The binder covered a stretch of β-sheet and its neighbouring loops on a VOC family protein from Chitinophaga. This surface offered a strand for backbone pairing, beside a patch of aromatic, nonpolar and polar side chains.

Target sequence: MTTVNKPAGSNTVSPYFIVNDGEKFLGFLKDVLGATENGVYRSDDGQIIHAQLRMGDDGGIMFGVAKPEWPAETGSVFVYVGDTDGIYKKALAQGSESRQAPEDKDYGRAAGFRDPFGNTWWITQV

Starting minibinder: GDFDDDEEYEELKELMRELLEVLEDGDDLPDFDELNNFFRLRERLLERLEEYFADSDDPDSIREFTVETEDGSAELRVIYDIDEGSLNMSLREN

A model of the two together, with the target as the first chain:
Amino acid sequence: MTTVNKPAGSNTVSPYFIVNDGEKFLGFLKDVLGATENGVYRSDDGQIIHAQLRMGDDGGIMFGVAKPEWPAETGSVFVYVGDTDGIYKKALAQGSESRQAPEDKDYGRAAGFRDPFGNTWWITQV
Amino acid sequence: GDFDDDEEYEELKELMRELLEVLEDGDDLPDFDELNNFFRLRERLLERLEEYFADSDDPDSIREFTVETEDGSAELRVIYDIDEGSLNMSLREN
């Protein structure tokens, strides 16, 4: 086993999203995925510069807001969740596009959706 | 109270001033060196805040700090929630 030196409280891996609308993405993470704020850094005019959120017991997500030199990018994330059907329904209600409706699999109840920012979320309830 | 330990309080404020310097100089945080410094200082500050308020039983969990640059041209407002362990910050120009 190998440990990695890092600041206390940091995860070894942290997804870092770059989105066009920081307030909307913050709301999506909280309302749809049940994330909780760990910290939000705002500029003088109140705009989000950087945010980081906790997910579950051991996960986290970070994001910044797109700029000409750091344009928005899309990605995909696999997330274990406690309520696949509830999350999927909330995601669609907030403008996500279905990639896979909730379905029972051998490994759990899974679904997939593409959020309004272009990211794909694959969720599984075990 | 909390002010009986001026040295620890001043250490917290010094970390916040270091954060202010990083945020003022690299306000875009897209530079990887600036991001690294921001994360390192932020986590150090969180650790010290947790230690400083470890024994608090105050039902008000919010603690607010403000620090300025030496010339007063900028300030950083820091809001720490003892119960959540969250750290919100905003930069202001004076």
């Amino acid at each position: 086993m190998t440990t990695v030196n890092k600041p206390a409280g940091s995860n070894t891996v942290s997804p870092y999203f770059i989105v066009n609308d920081g307030e909307k993405f913050l709301g999506f993470l909280k309302d749809v995925l049940g994330a909780t704020e760990n910290g939000v850094y705002r500029s003088d005019d109140g705009q989000i510069i950087h945010a980081q959120l906790r997910m579950g017991d051991d996960g986290g997500i970070m994001f910044g807001v797109a700029k000409p030199e750091w344009p928005a990018e899309t990605g995909s994330v696999f997330v274990y969740v406690g309520d696949t059907d509830g999350i999927y329904k909330k995601a669609l209600a907030q403008g996500s596009e279905s990639r896979q409706a909730p379905e029972d699999k051998d490994y759990g109840r899974a679904a997939g959706f593409r959020d309004p920012f272009g990211n794909t979320w694959w969720i599984t309830q075990v | 109270g909390d002010f009986d330990d001026d040295e620890e309080y001043e250490e917290l404020k010094e970390l916040m001033r270091e954060l202010l310097e990083v945020l003022e100089d690299g306000d875009d945080l897209p530079d990887f060196d600036e991001l690294n410094n921001f994360f390192r200082l932020r986590e150090r500050l969180l650790e010290r805040l947790e230690e400083y308020f470890a024994d608090s039983d105050d039902p008000d969990s919010i603690r607010e700090f403000t620090v300025e640059t030496e010339d007063g041209s900028a300030e950083l407002r820091v809001i720490y929630d003892i119960d959540e362990g969250s750290l919100n910050m905003s930069l202001r120009e004076n």

All structures and binding changes here were computed by a prediction model, not measured.

At the start, the binder's third strand paired with target Asn38, Val40, Arg42 and Asp44. Its second helix rested against target His50, Gln52 and Met62, while its first helix and a loop reached target Tyr41. Each variant mutated the working design, the best binder up to that point.

## Variant 1: positions 39 and 85

According to the structural model, leucine in place of Phe39 with aspartate in place of Gly85 increased binding. Leu39, in the second helix, gave up target His50 but stayed against Met62. Asp85, in the third strand, kept a backbone hydrogen bond to target Arg54 and added a salt bridge to it. That charge pairing plausibly helped, though neither mutation was tested alone. Both entered the working design.

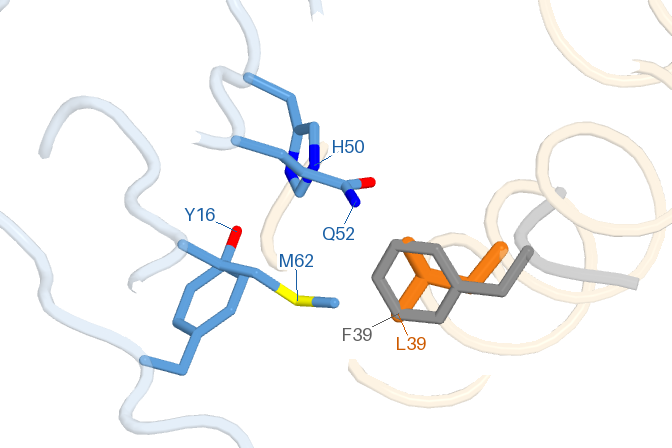
Leucine in place of Phe39 near target His50 and Met62, with the old side chain gray, the new one orange and target residues blue. Throughout, dashed lines are the polar contacts of just the one model drawn; a bond that most other predictions lack is treated as absent in the text.

## Variant 2: positions 35 and 92

Phenylalanine in place of Leu35 with glutamate in place of Arg92 was expected to leave the complex about as strong. The larger helix residue reached target His50 as well as Tyr16. On the strand, Glu92 only grazed target Asp44, perhaps because like charges repel. Gain and loss may have cancelled, and neither mutation was kept.

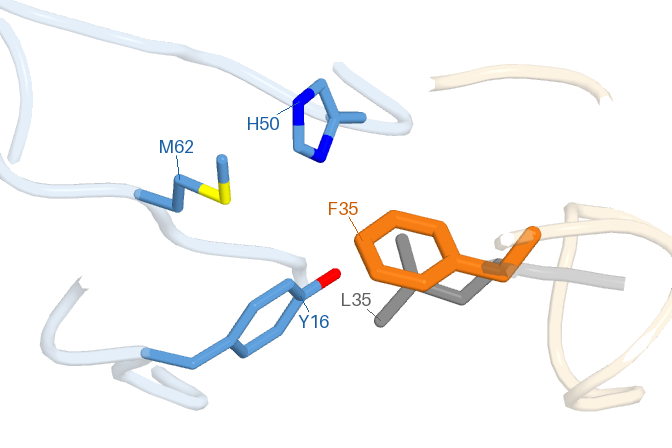
Phenylalanine in place of Leu35, with target Tyr16, His50 and Met62.

## Variant 3: positions 39 and 42

With glycine in place of Leu39 and histidine in place of Arg42, predicted binding went down. Glycine, lacking a side chain, lost target Met62 and may also have loosened the helix. His42, one turn along, hydrogen-bonded to target Asn38 and Tyr41 but no longer lay against Gln52. The working design stood.

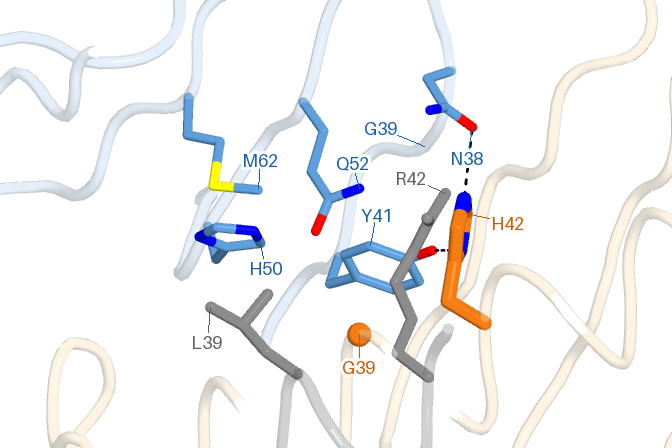
Histidine in place of Arg42 and glycine in place of Leu39, with target Asn38, Tyr41, Gln52 and Met62.

## Variant 4: positions 35 and 87

Consider phenylalanine in place of Leu35 with tyrosine in place of Leu87. This pair hurt predicted binding badly and was dropped. Leu35 had touched target Tyr16, and Leu87 had paired with the backbone of target Asn38. The variant could not be placed reliably, so no new contacts explained the loss.

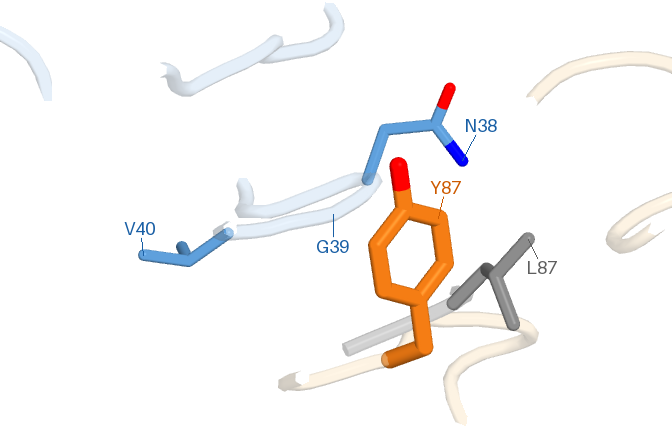
Tyrosine in place of Leu87, with target Asn38, Gly39 and Val40.

## Variant 5: positions 47 and 91

Arginine in place of Glu47 with proline in place of Leu91 likely made a poorer binder than the working design. Arg47, on the second helix, settled against target Ala8. Pro91, however, lost leucine's contact with target Tyr41 and its backbone bonds to target Arg42 and Asp44. Proline has no amide hydrogen to donate, so broken strand pairing was the probable cause. Neither mutation was retained.

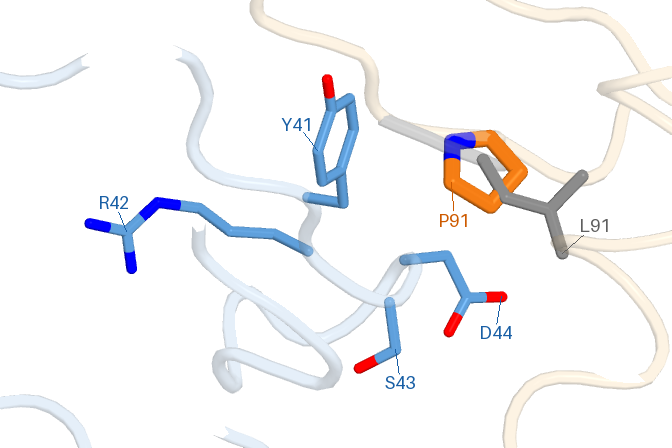
Proline in place of Leu91, with target Tyr41, Arg42, Ser43 and Asp44.

## Variant 6: positions 42 and 87

In the model, glutamate in place of Arg42 with tyrosine in place of Leu87 left binding about the same. Glu42 traded hydrogen bonds to target Asn38 for one to Gln52. Tyr87 paired with the backbones of target Asn38 and Val40 and lay over Gly39. Tyrosine could therefore fit here, suggesting that the loss in variant 4 depended on the combination. The working design was unchanged.

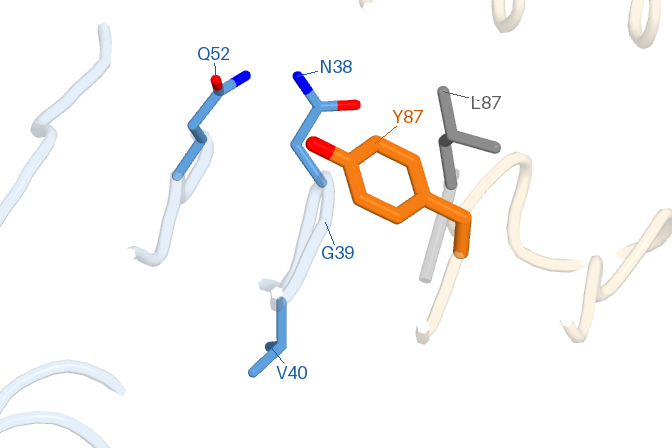
Tyrosine in place of Leu87, with target Asn38, Gly39, Val40 and Gln52.

## Variant 7: positions 23 and 39

Phenylalanine in place of Leu23 with aspartate in place of Leu39 was expected to weaken the complex. Phe23, in the first helix, spread from target Tyr41 to Ile49 and His50, while binder Leu29 lost Tyr41 and Ile49. Asp39 left target Met62 and hydrogen-bonded to Ser10 and Gln52. Those bonds may not have repaid the cost of stripping water from a charge. The pair was discarded.

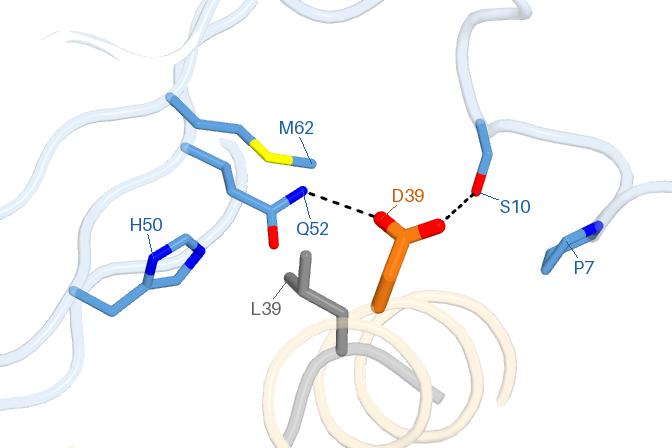
Aspartate in place of Leu39, with target Ser10, Gln52 and Met62.

## Variant 8: positions 85 and 93

For histidine in place of Asp85 with leucine in place of Glu93, the predicted direction of binding was downward. His85 made backbone bonds to target Asn38 and Arg54, but the salt bridge disappeared. Position 93, at the strand's end, only brushed target Asp44 before and after. The missing charge pair was thus the likelier explanation, and Asp85 and Glu93 stayed.

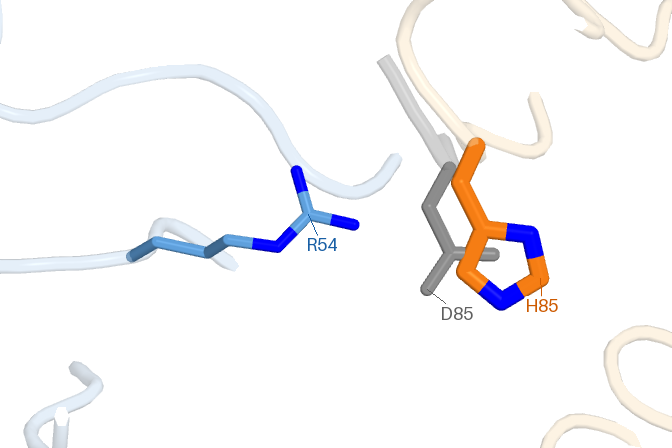
Histidine in place of Asp85, with target Arg54.

## Variant 9: position 91

Take isoleucine in place of Leu91. It made no real difference to predicted binding and was not adopted. Contact with target Tyr41 went, but the backbone bonds to target Arg42 and Asp44 survived. Set beside the proline variant, this suggested that the backbone mattered more here than the exact side chain.

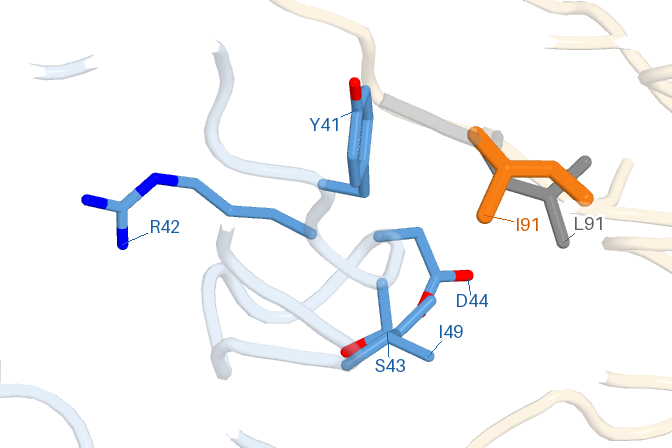
Isoleucine in place of Leu91, with target Tyr41, Arg42 and Asp44.

## Variant 10: positions 84 and 88

Phenylalanine in place of Glu84 with proline in place of Asn88 gave what was likely a far poorer binder, and both were set aside. The loop residue Glu84 had bonded through its backbone to target Arg54, and Asn88 to the backbone of target Val40. No dependable binding position emerged. Proline may have distorted the pairing strand, although phenylalanine could have contributed.

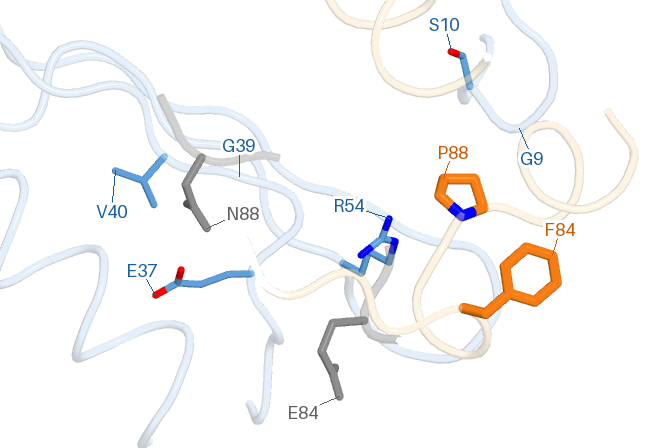
Proline in place of Asn88 and phenylalanine in place of Glu84, laid onto the earlier design's pose, with target Val40 and Arg54.

## Variant 11: positions 28 and 38

According to the model, glutamate in place of Asp28 with leucine in place of Phe38 decreased binding. In the loop, Glu28 lost aspartate's salt bridge to target Lys67 and most of its contact with Trp70, despite carrying the same charge. Leu38, on the second helix, still met target Tyr41 and His50, but with a smaller, nonaromatic surface. Either change could have been responsible, and neither was kept.

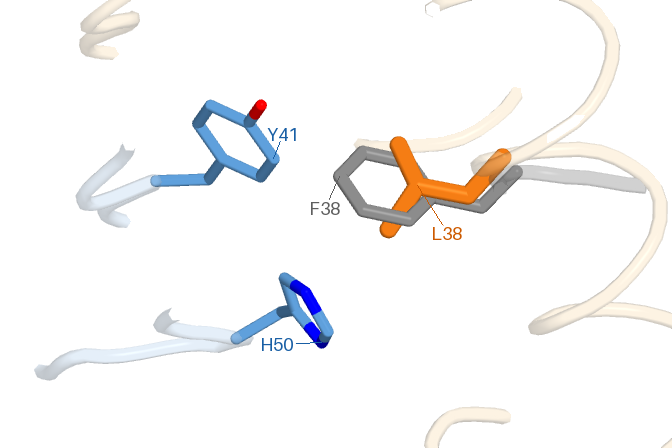
Leucine in place of Phe38, with target Tyr41 and His50.

## Variant 12: positions 42 and 93

Phenylalanine in place of Arg42 with lysine in place of Glu93 was expected to strengthen the complex. Phe42 gave up hydrogen bonds to target Asn38 and covered Gly39, His50 and Gln52. A glycine leaves room on a sheet that a flat ring can fill. Lys93 hardly touched target Asp44, though its opposite charge may have helped at a distance. Both mutations joined the working design.

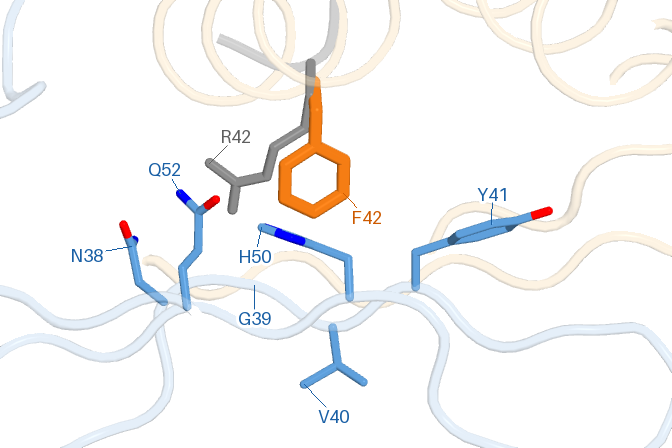
Phenylalanine in place of Arg42, with target Asn38, Gly39, His50 and Gln52.

## Variant 13: position 90

With proline in place of Ser90, predicted binding fell sharply, so serine stayed. It had made only light contact with target Tyr41 and Arg42, yet the variant had no reliable placement. Position 90 sat between two residues that paired with the target's backbone, so proline probably disturbed the strand's shape.

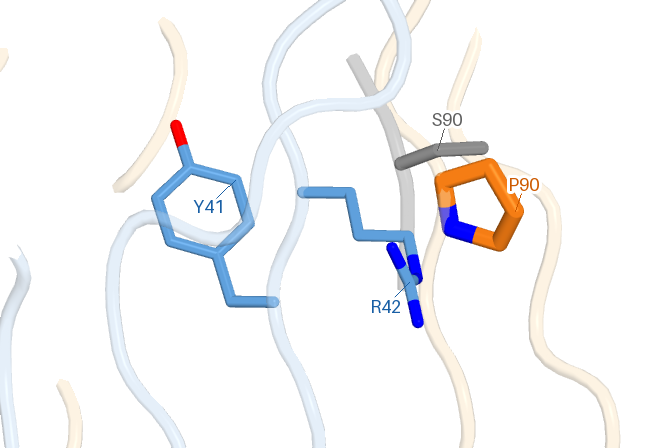
Proline in place of Ser90, with target Tyr41 and Arg42.

## Variant 14: positions 27 and 35

Now consider glutamate in place of Asp27 with glycine in place of Leu35. Modelled binding hardly changed, and neither was carried forward. The loop lost a backbone bond to target Lys67, and position 35 lost target Tyr16. Binder Leu39 switched from target Met62 to Tyr16, perhaps compensating.

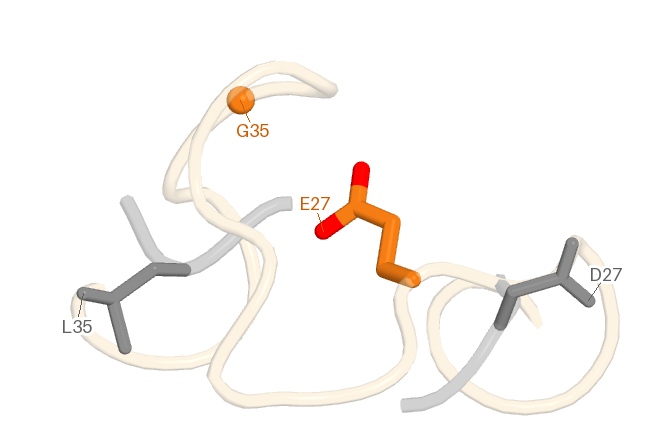
Glycine in place of Leu35 and glutamate in place of Asp27, with the old binder laid onto the new pose and no target residue near enough to draw.

## Variant 15: positions 23 and 39

Glutamate in place of Leu23 with lysine in place of Leu39 likely produced a much poorer binder than the working design, which was retained. The leucines had rested on target Tyr41 and Met62, respectively. The model found no convincing arrangement for the variant, plausibly because two nonpolar contacts had become charged at once.

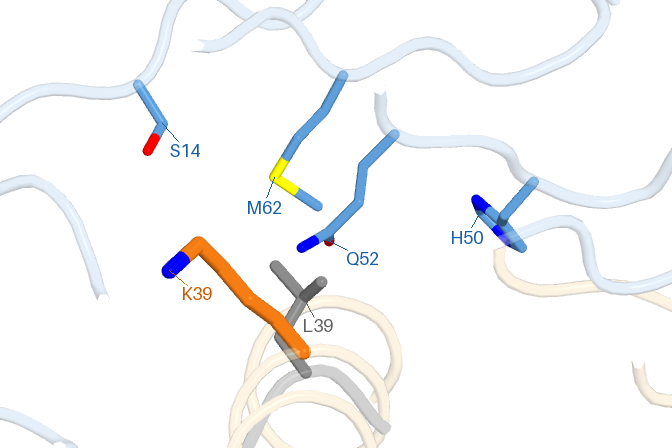
Lysine in place of Leu39, with target His50, Gln52 and Met62.

## Variant 16: position 42

In the structural model, tyrosine in place of Phe42 greatly decreased binding. Tyr42 hydrogen-bonded to the backbone of target Asn38 and kept Gln52, but lost Gly39 and His50. Accommodating the extra hydroxyl may have pushed the ring out of its seat, a cost the new bond apparently did not offset. Phenylalanine remained.

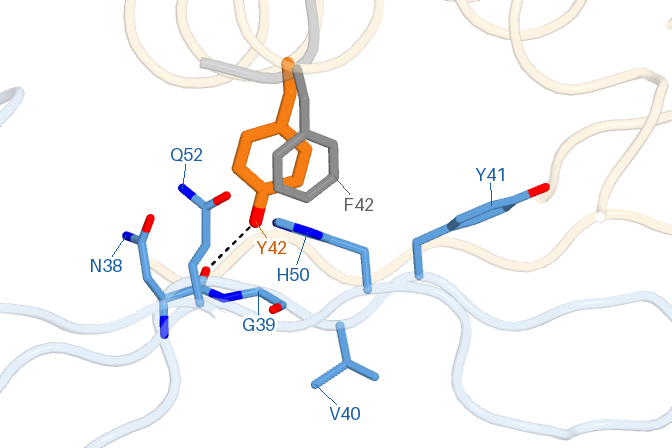
Tyrosine in place of Phe42, with target Asn38, Gly39, His50 and Gln52.

## Variant 17: position 30

Lysine in place of Pro30 was expected to strengthen the complex, and it was kept. Both residues lay against target Glu69. Lysine brought a complementary charge, although no salt bridge was seen. Nearby, binder Asp27 gained a backbone bond to target Tyr41 and Leu29 regained contact with it, so removing proline may have let the loop settle.

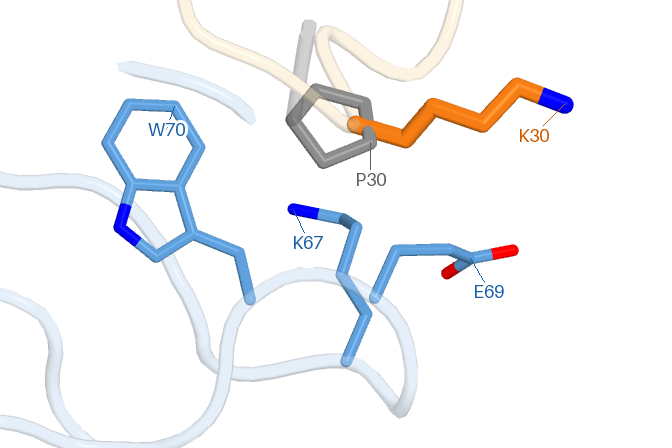
Lysine in place of Pro30, with target Lys67, Glu69 and Trp70.

## What the target asks of a binder

The best design overall carried Lys30, Leu39, Phe42, Asp85 and Lys93. It had a confidently modelled interface and was predicted to bind far better than the start.

Final minibinder: GDFDDDEEYEELKELMRELLEVLEDGDDLKDFDELNNFLRLFERLLERLEEYFADSDDPDSIREFTVETEDGSAELRVIYDIDEDSLNMSLRKN

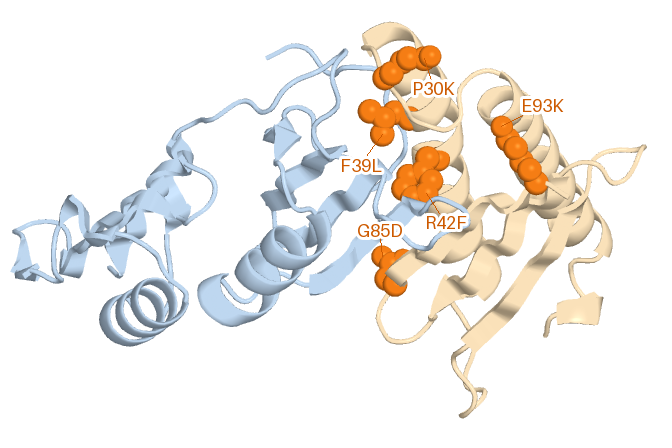
The final complex, with the target pale blue, the binder pale orange and side chains that differ from the start as orange spheres.

The predictions favored an unbroken binder strand, with positions 87, 89 and 91 pairing along target Asn38 to Asp44, and aspartate at 85 facing target Arg54. Beside it, they favored nonpolar cover: phenylalanine at 42 over target Gly39, His50 and Gln52, leucine at 39 against Met62, and binder Leu23, Leu29 and Phe38 around target Tyr41. Lysine suited loop position 30 near target Glu69. Several of these preferences rested on paired mutations and were less certain.

The changes to avoid, by the same predictions, were proline within the pairing strand, tyrosine at 42 and, on evidence from pairs, glycine or a charged side chain at 39.